# A minibinder against a DUF4827 protein

The starting design is a 69-residue minibinder set against a DUF4827 domain-containing protein from Bacteroidales, or possibly one domain of it. Every structure and binding outcome here is a computational prediction, and none comes from an assay.

Target: MKRIHSVIILFSVLLTFATSCKDRMSYSDYLKEERKAIELLIHRNNFSVLETFPKNGVFNENDFYKDPETGVYFNIIDYGDTTKNLVPSEKIFARFSGMYFMKDTVEFSNQTSAMPFEMAFAGPVNNDTKNYYTVPGLAVPLTRVGHNGIVRLIVPFNMGSANDRQQFQPTYYDYVEYRFENQIW

Starting binder: PSPLERLVDSILRPDDTPEQIAEKMADVVSSGPSVEEVFRAFVRMNPDLSPGFQALVLSRLEELVRERQ

Folding the sequences together gives this model.
Amino acid sequence: MKRIHSVIILFSVLLTFATSCKDRMSYSDYLKEERKAIELLIHRNNFSVLETFPKNGVFNENDFYKDPETGVYFNIIDYGDTTKNLVPSEKIFARFSGMYFMKDTVEFSNQTSAMPFEMAFAGPVNNDTKNYYTVPGLAVPLTRVGHNGIVRLIVPFNMGSANDRQQFQPTYYDYVEYRFENQIW
Amino acid sequence: PSPLERLVDSILRPDDTPEQIAEKMADVVSSGPSVEEVFRAFVRMNPDLSPGFQALVLSRLEELVRERQ
Repeated sequence: MKRIHSVIILFSVLLTFATSCKDRMSYSDYLKEERKAIELLIHRNNFSVLETFPKNGVFNENDFYKDPETGVYFNIIDYGDTTKNLVPSEKIFARFSGMYFMKDTVEFSNQTSAMPFEMAFAGPVNNDTKNYYTVPGLAVPLTRVGHNGIVRLIVPFNMGSANDRQQFQPTYYDYVEYRFENQIW
Repeated sequence: PSPLERLVDSILRPDDTPEQIAEKMADVVSSGPSVEEVFRAFVRMNPDLSPGFQALVLSRLEELVRERQ
């Protein structure tokens, strides 16, 4: 009796695992689907991926440097004022236009809205600091651009907001302009 | 949380779309608070939302408020 119940429970657990594995995508499956979506985005827009940062600091219009530590792709349109440093906890305001592109295309913009997106500066983005950001992918270019800096971004889902990570949704930004709290006029 | 933050949080559901959120928030704006006040309350109560989702909500909210004036 006790041995039969253990066998039944074990088979039930095994069947649950088998059906769960068949019906549920793994994290590596989501990473593969994201890679395909980003590759398609790159192909459809004739983007070129740079393996190294441009030596002269000048991007062609469709060039994207892939940051090797974070996997974020960016193009720097305007470096802004790089002469002053962000301080810890300083608010960063971002105005942008972009889209979700993995399944259905959903375009969005806050460029003309009353309020920009806000986050707090938590230092250069890396594996140690990314969890201190609301959206670490938006902060990746900040090691290179300053106030009034303008970039384009492709943000993999693991560098997105908590919701982007949970939904496995990468984001493309065709325009991001940064304003720093202590430098706003 | 502030009274406005509690109000905004109380009217939203986890599966609301940006459109549905904006419609509910526009109703709150019609009762007195500004677009900025209501949207800040929304963001404070929902810090995990993506920038794109926030932008969709704000864009639609501003449109609705403008249409109702």

The binder meets the target with helices 3 and 4 and the loop between them. From helix 3, E36, F39 and R40 gather around target M115, and R40 forms a salt bridge with target E118. The loop runs past target A162 and N163. Helix 4 begins with P51, nestled among target F96, F117, V135 and L138, then passes target F108 and reaches S113 and A114.

Each step alters the baseline, the best design so far. All changes are in the binder.

## Step 1: L49Y and A55I

Together, L49Y and A55I are predicted to diminish binding sharply. Loop residue L49 only grazes target S161 and N163, while A55 in helix 4 rests on target F108. The variant has no reliable docked position. Added bulk may be the cause, but the two enlargements cannot be judged separately.

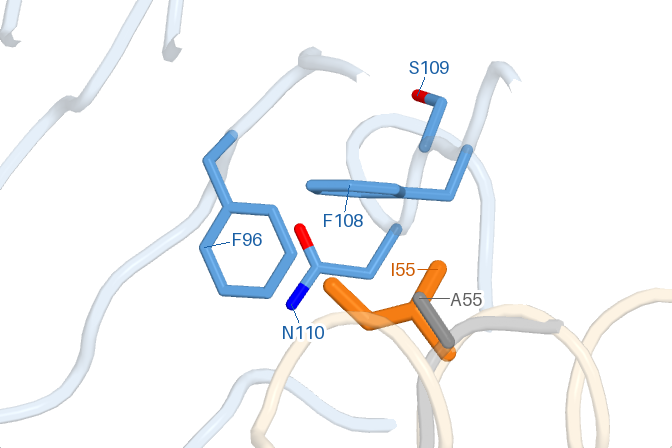
A55I overlaid on the earlier pose near target F96 and F108, with the old side chain gray, the new one orange and target residues blue. Each close-up shows one of several predicted models, with close polar atoms joined by dashes; only those that persist from model to model count as bonds in the text.

## Step 2: D48G

With D48G, predicted affinity rises. The loop aspartate lies against target A162 and forms a backbone-to-backbone hydrogen bond with N163. Glycine gives up the A162 contact, keeps the N163 bond and adds a backbone hydrogen bond to target S161. Its conformational freedom probably lets the loop settle closer. D48G enters the baseline.

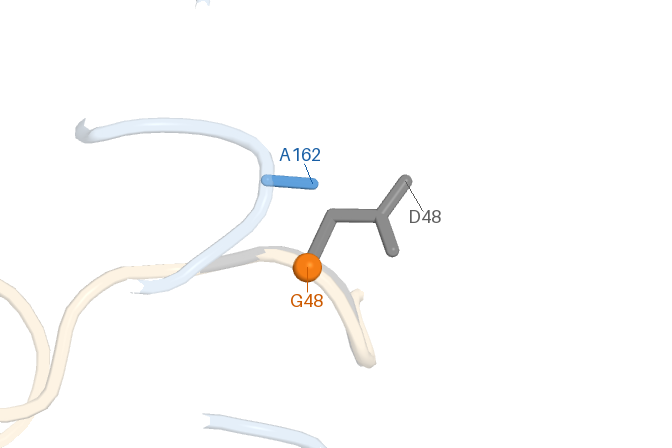
D48G beside target A162.

## Step 3: L58F

Predicted affinity falls steeply with L58F. In helix 4, leucine fits against target S113 and M115, whereas the phenylalanine variant cannot be placed with confidence. A rigid ring may be too broad for this spot, and L58 stays.

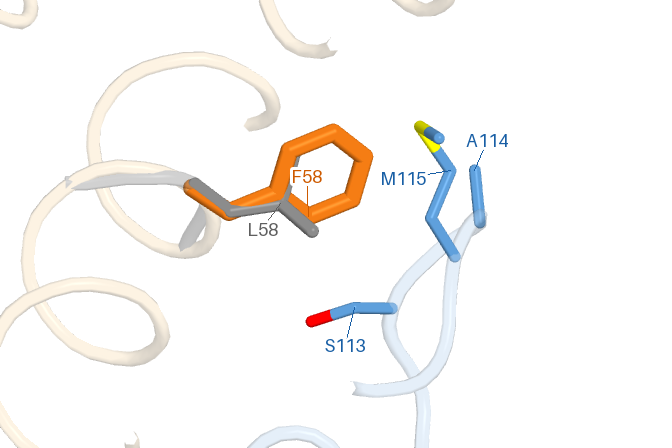
L58F superposed on the earlier pose, with target S113, A114 and M115.

## Step 4: S50A

S50A is predicted to diminish binding greatly. Just ahead of helix 4, S50 hydrogen-bonds to target Y100 and, through its backbone, to S161. Alanine removes only the hydroxyl, yet the binding mode becomes uncertain. That group likely secures the loop to the target and may also cap the helix. Serine is retained.

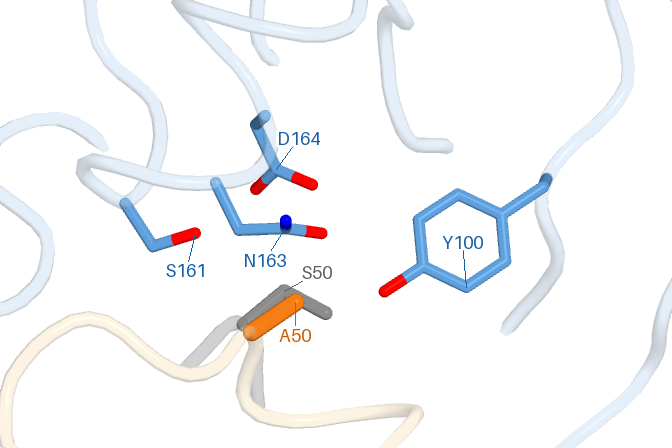
S50A among target Y100, S161, N163 and D164.

## Step 5: A55E and E62Q

Combining A55E with E62Q makes predicted affinity fall a long way. A55 now touches target F96 as well as F108, and E62, further along helix 4, contacts target S113 and hydrogen-bonds to the A114 backbone. No dependable complex emerges. A carboxylate against aromatic rings is the likelier problem, though losing the charge at 62 could contribute. Neither change is kept.

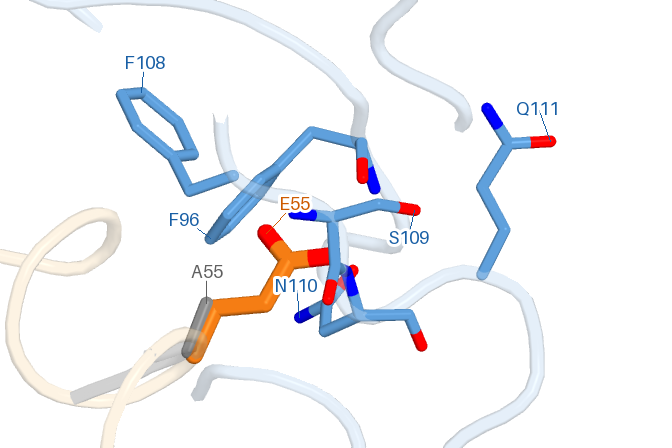
A55E set onto the earlier pose, near target F96, F108 and N110.

## Step 6: R40H and P51K

The pair R40H and P51K is predicted to diminish binding severely. In this baseline R40 leans on target M115, and P51 sits against target F96, F117 and V135. The variant's placement is unresolved. Burying lysine's charge among those hydrophobic groups would be costly, but histidine may share the blame. The baseline stands.

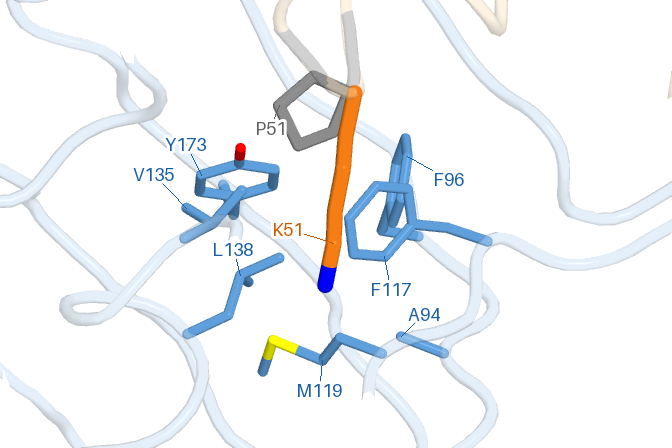
P51K overlaid on the earlier pose, among target F96, F117, V135 and L138.

## Step 7: L56A

L56A brings a large fall in predicted affinity. This helix 4 leucine covers target F108, and with alanine the binder has no well-defined seat. A methyl group is presumably too short to maintain that hydrophobic contact, so leucine remains.

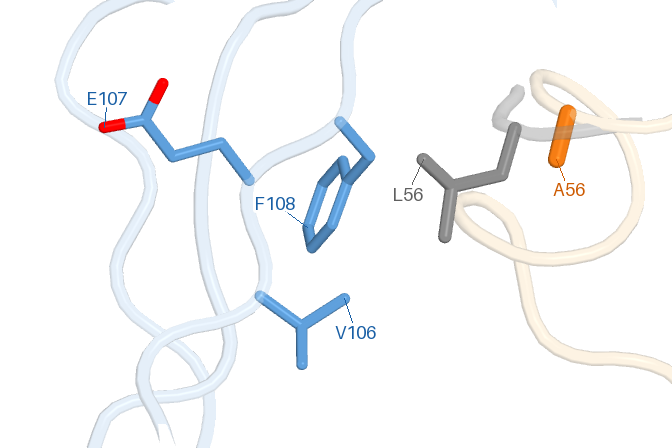
L56A next to target V106, E107 and F108.

## Step 8: E36A and G52S

When E36A and G52S are made together, predicted affinity falls sharply. E36 in helix 3 contacts target M115, while G52, near the start of helix 4, brushes target Y100 and F108. The docking becomes unreliable. Alanine may shed useful packing, or serine may crowd the rings, and the pair does not distinguish these explanations. Both are dropped.

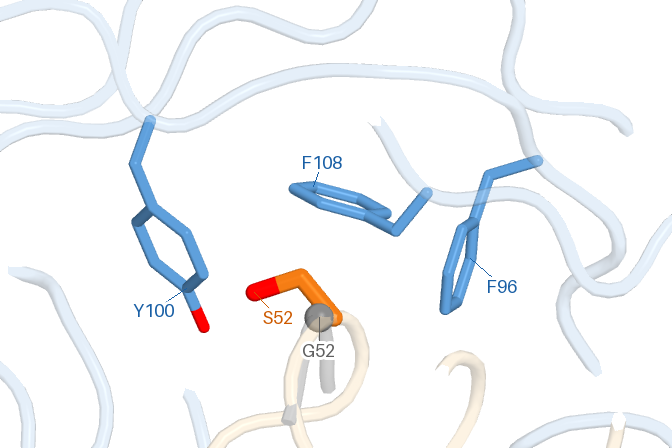
G52S superposed on the earlier pose, facing target F96, Y100 and F108.

## Step 9: R40G

R40G is predicted to diminish binding. Arginine's long side chain lies on target M115, which glycine hardly reaches. The binder shifts, and A55 loses contact with target F96. Helix 3 thus seems to help position helix 4, although glycine could also loosen helix 3 itself. R40 stays.

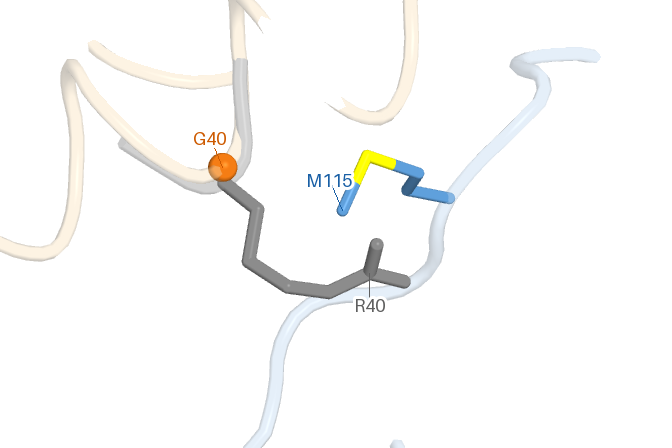
R40G beside target M115.

## Step 10: R13E and L56F

Predicted affinity falls heavily with R13E and L56F. R13 occupies a loop with no lasting target contact, while L56 rests on target F108. The variant lacks a trustworthy binding mode. A poorly fitting ring at 56 is the more direct explanation, but the charge reversal could disturb the binder's own fold. Neither is adopted.

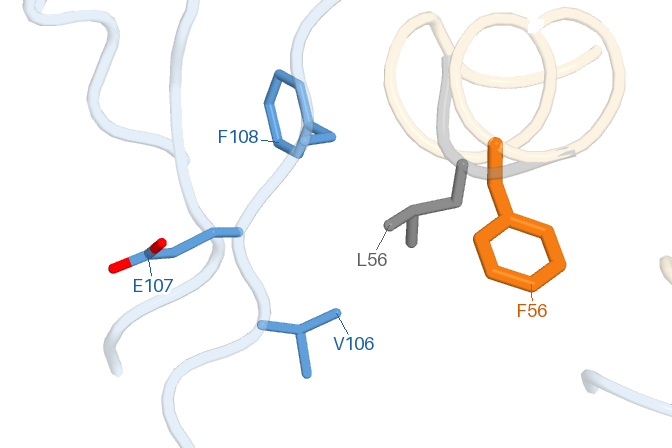
L56F alongside target V106, E107 and F108.

## Step 11: L49A

L49A is predicted to boost binding. Like leucine, alanine only skims target S161 and N163, and neighboring S50 loses its backbone hydrogen bond to S161. The contacts do not explain the gain. L49A joins D48G in the baseline.

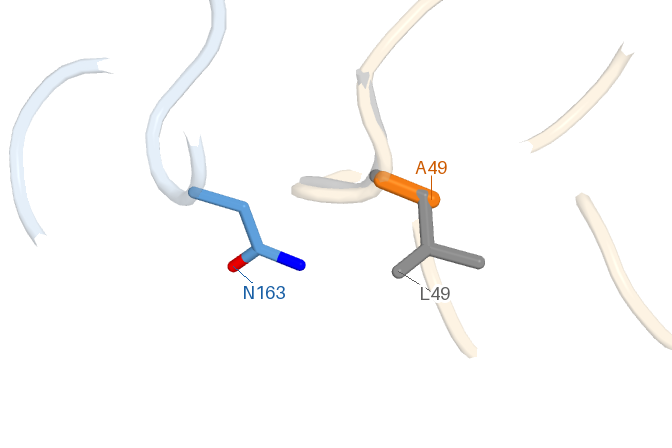
L49A near target N163.

## Step 12: A55L

With A55L, predicted affinity falls dramatically. Alanine fits against target F96 and F108, but the leucine variant finds no convincing position. Because leucine is hydrophobic and favors helices, size is the probable obstacle. That reading also fits the earlier variants carrying isoleucine or glutamate here. Alanine is kept.

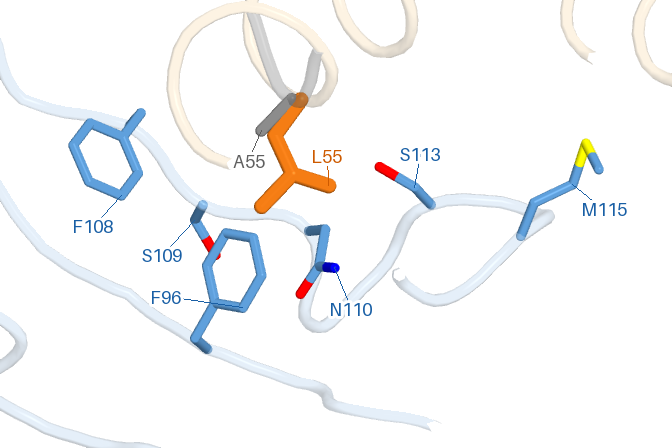
A55L overlaid on the earlier pose, near target F96, F108 and M115.

## Step 13: N46R and Q54Y

Predicted affinity rises with N46R and Q54Y. Loop position 46 has no persistent target contact before or after. In helix 4, tyrosine takes over glutamine's contact with target F117. S50 now packs against target Y100, regains its backbone bond to S161 and hydrogen-bonds to D164, while P51 loses touch with target L138.

An aromatic partner for F117 is a plausible source of the gain, but neither change is tested alone. Both pass into the baseline.

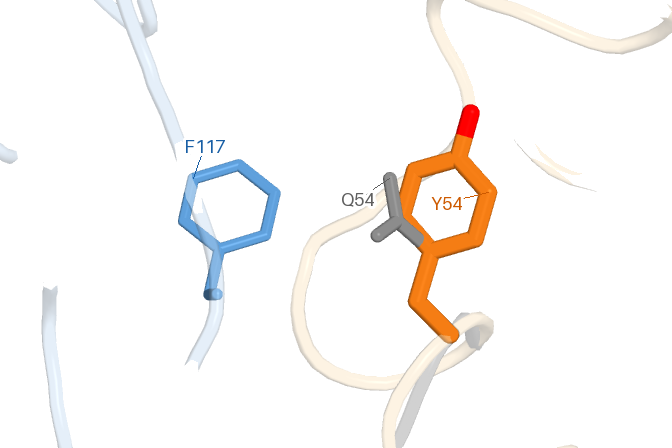
Q54Y against target F117.

## Step 14: L58E

L58E leaves predicted affinity about level. Glutamate preserves leucine's contacts with target S113 and M115 and adds hydrogen bonds to the backbone of A114 and M115. These may simply repay the cost of stripping water from a charge. Set beside L58F, this suggests that shape matters more here than hydrophobicity. The baseline keeps leucine.

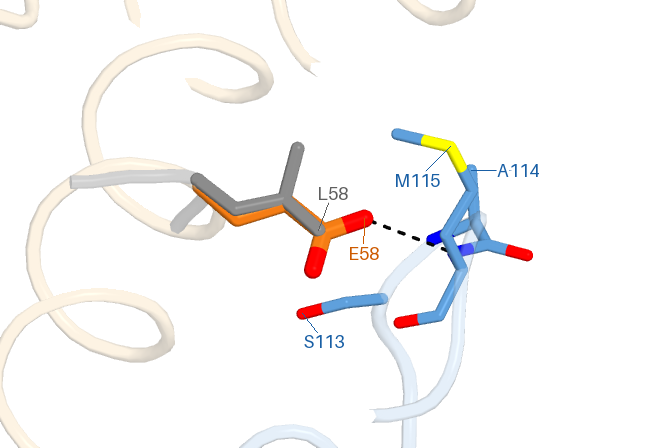
L58E with target S113, A114 and M115.

## Step 15: S2D and R40K

S2D with R40K makes little difference to predicted affinity. Near the N-terminus, neither serine nor aspartate engages the target consistently. R40 in this baseline contacts target M115 and forms a salt bridge with E118, and lysine keeps only the M115 contact. Together with R40G, this suggests that packing counts for more than the salt bridge. Neither change is carried forward.

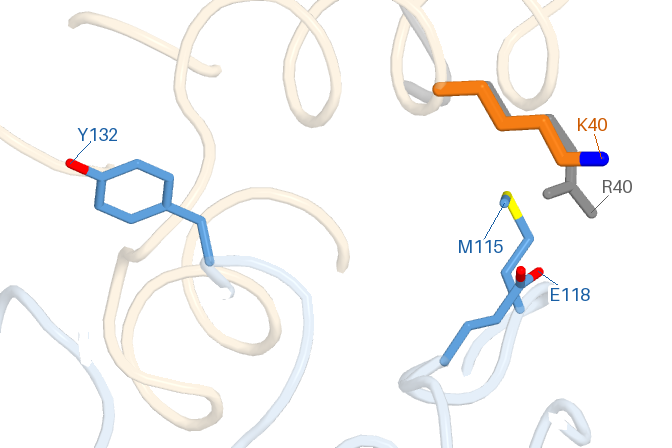
R40K near target M115, E118 and Y132.

## Step 16: S50W

S50W is predicted to diminish binding drastically. Serine now packs on target Y100, hydrogen-bonds to Y100 and D164, and binds S161 through its backbone. With tryptophan, no credible arrangement appears. Like alanine it lacks the hydroxyl, and its bulk probably crowds the site too. S50 remains.

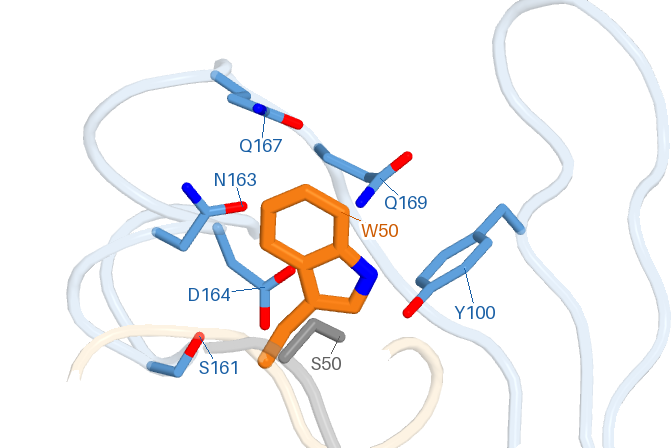
S50W set onto the earlier pose, among target Y100, S161, N163 and D164.

## Step 17: P51Q

A steep fall in predicted affinity follows P51Q. Proline sits against target F96, F117 and V135, and glutamine leaves the docking in doubt. As with lysine earlier, a flexible polar chain replaces a compact nonpolar ring that probably both fills the pocket and helps start helix 4. Proline stays.

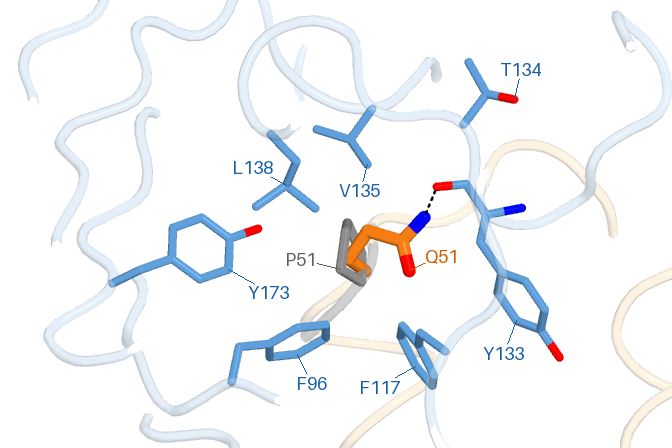
P51Q among target F96, F117, Y133 and V135.

## Step 18: R40Y and G52Y

Jointly, R40Y and G52Y are predicted to diminish binding greatly. R40 contacts target M115 and E118, and G52 now makes a backbone hydrogen bond to target Y100. The variant cannot be docked reliably. So close an approach may leave no room for a side chain at 52, consistent with the G52S variant, but neither step isolates that position. The baseline is unchanged.

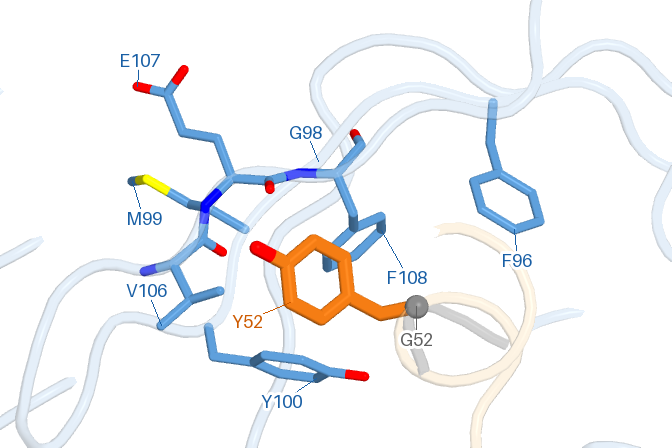
G52Y superposed on the earlier pose, near target F96, Y100 and F108.

## The resulting design

The best design is the one from step 13, carrying N46R, D48G, L49A and Q54Y. Its modelled interface is confident, and its predicted binding is far stronger than that of the start.

Final binder: PSPLERLVDSILRPDDTPEQIAEKMADVVSSGPSVEEVFRAFVRMRPGASPGFYALVLSRLEELVRERQ

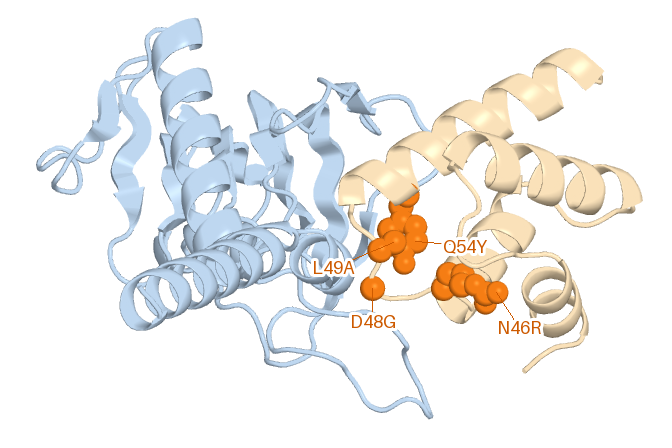
The whole final complex, with the target pale blue, the binder pale orange and side chains that differ from the start as orange spheres.

## What this target wants

The predictions favor a binder whose loop and fourth helix approach the target closely. In the loop, they favor glycine at 48 for backbone bonds to target S161 and N163, alanine over leucine at 49, and serine at 50 for hydrogen bonds to target Y100 and D164.

In helix 4, they favor proline at 51 against target F96, F117 and V135, a small alanine at 55 beside F96, and leucine at 56 on F108. Glycine at 52 and tyrosine at 54 against F117 also look suitable, though that evidence comes only from paired changes, as does the case for R46, E36 and E62. Around target M115, flexible chains are preferred: leucine or glutamate at 58, and arginine or lysine at 40, where the salt bridge appears dispensable.

The predictions argue against losing the hydroxyl at 50, placing a long polar chain at 51, enlarging 55, trimming 40 or 56, and putting a ring at 58. Close fit appears to matter more on this surface than added hydrophobic bulk.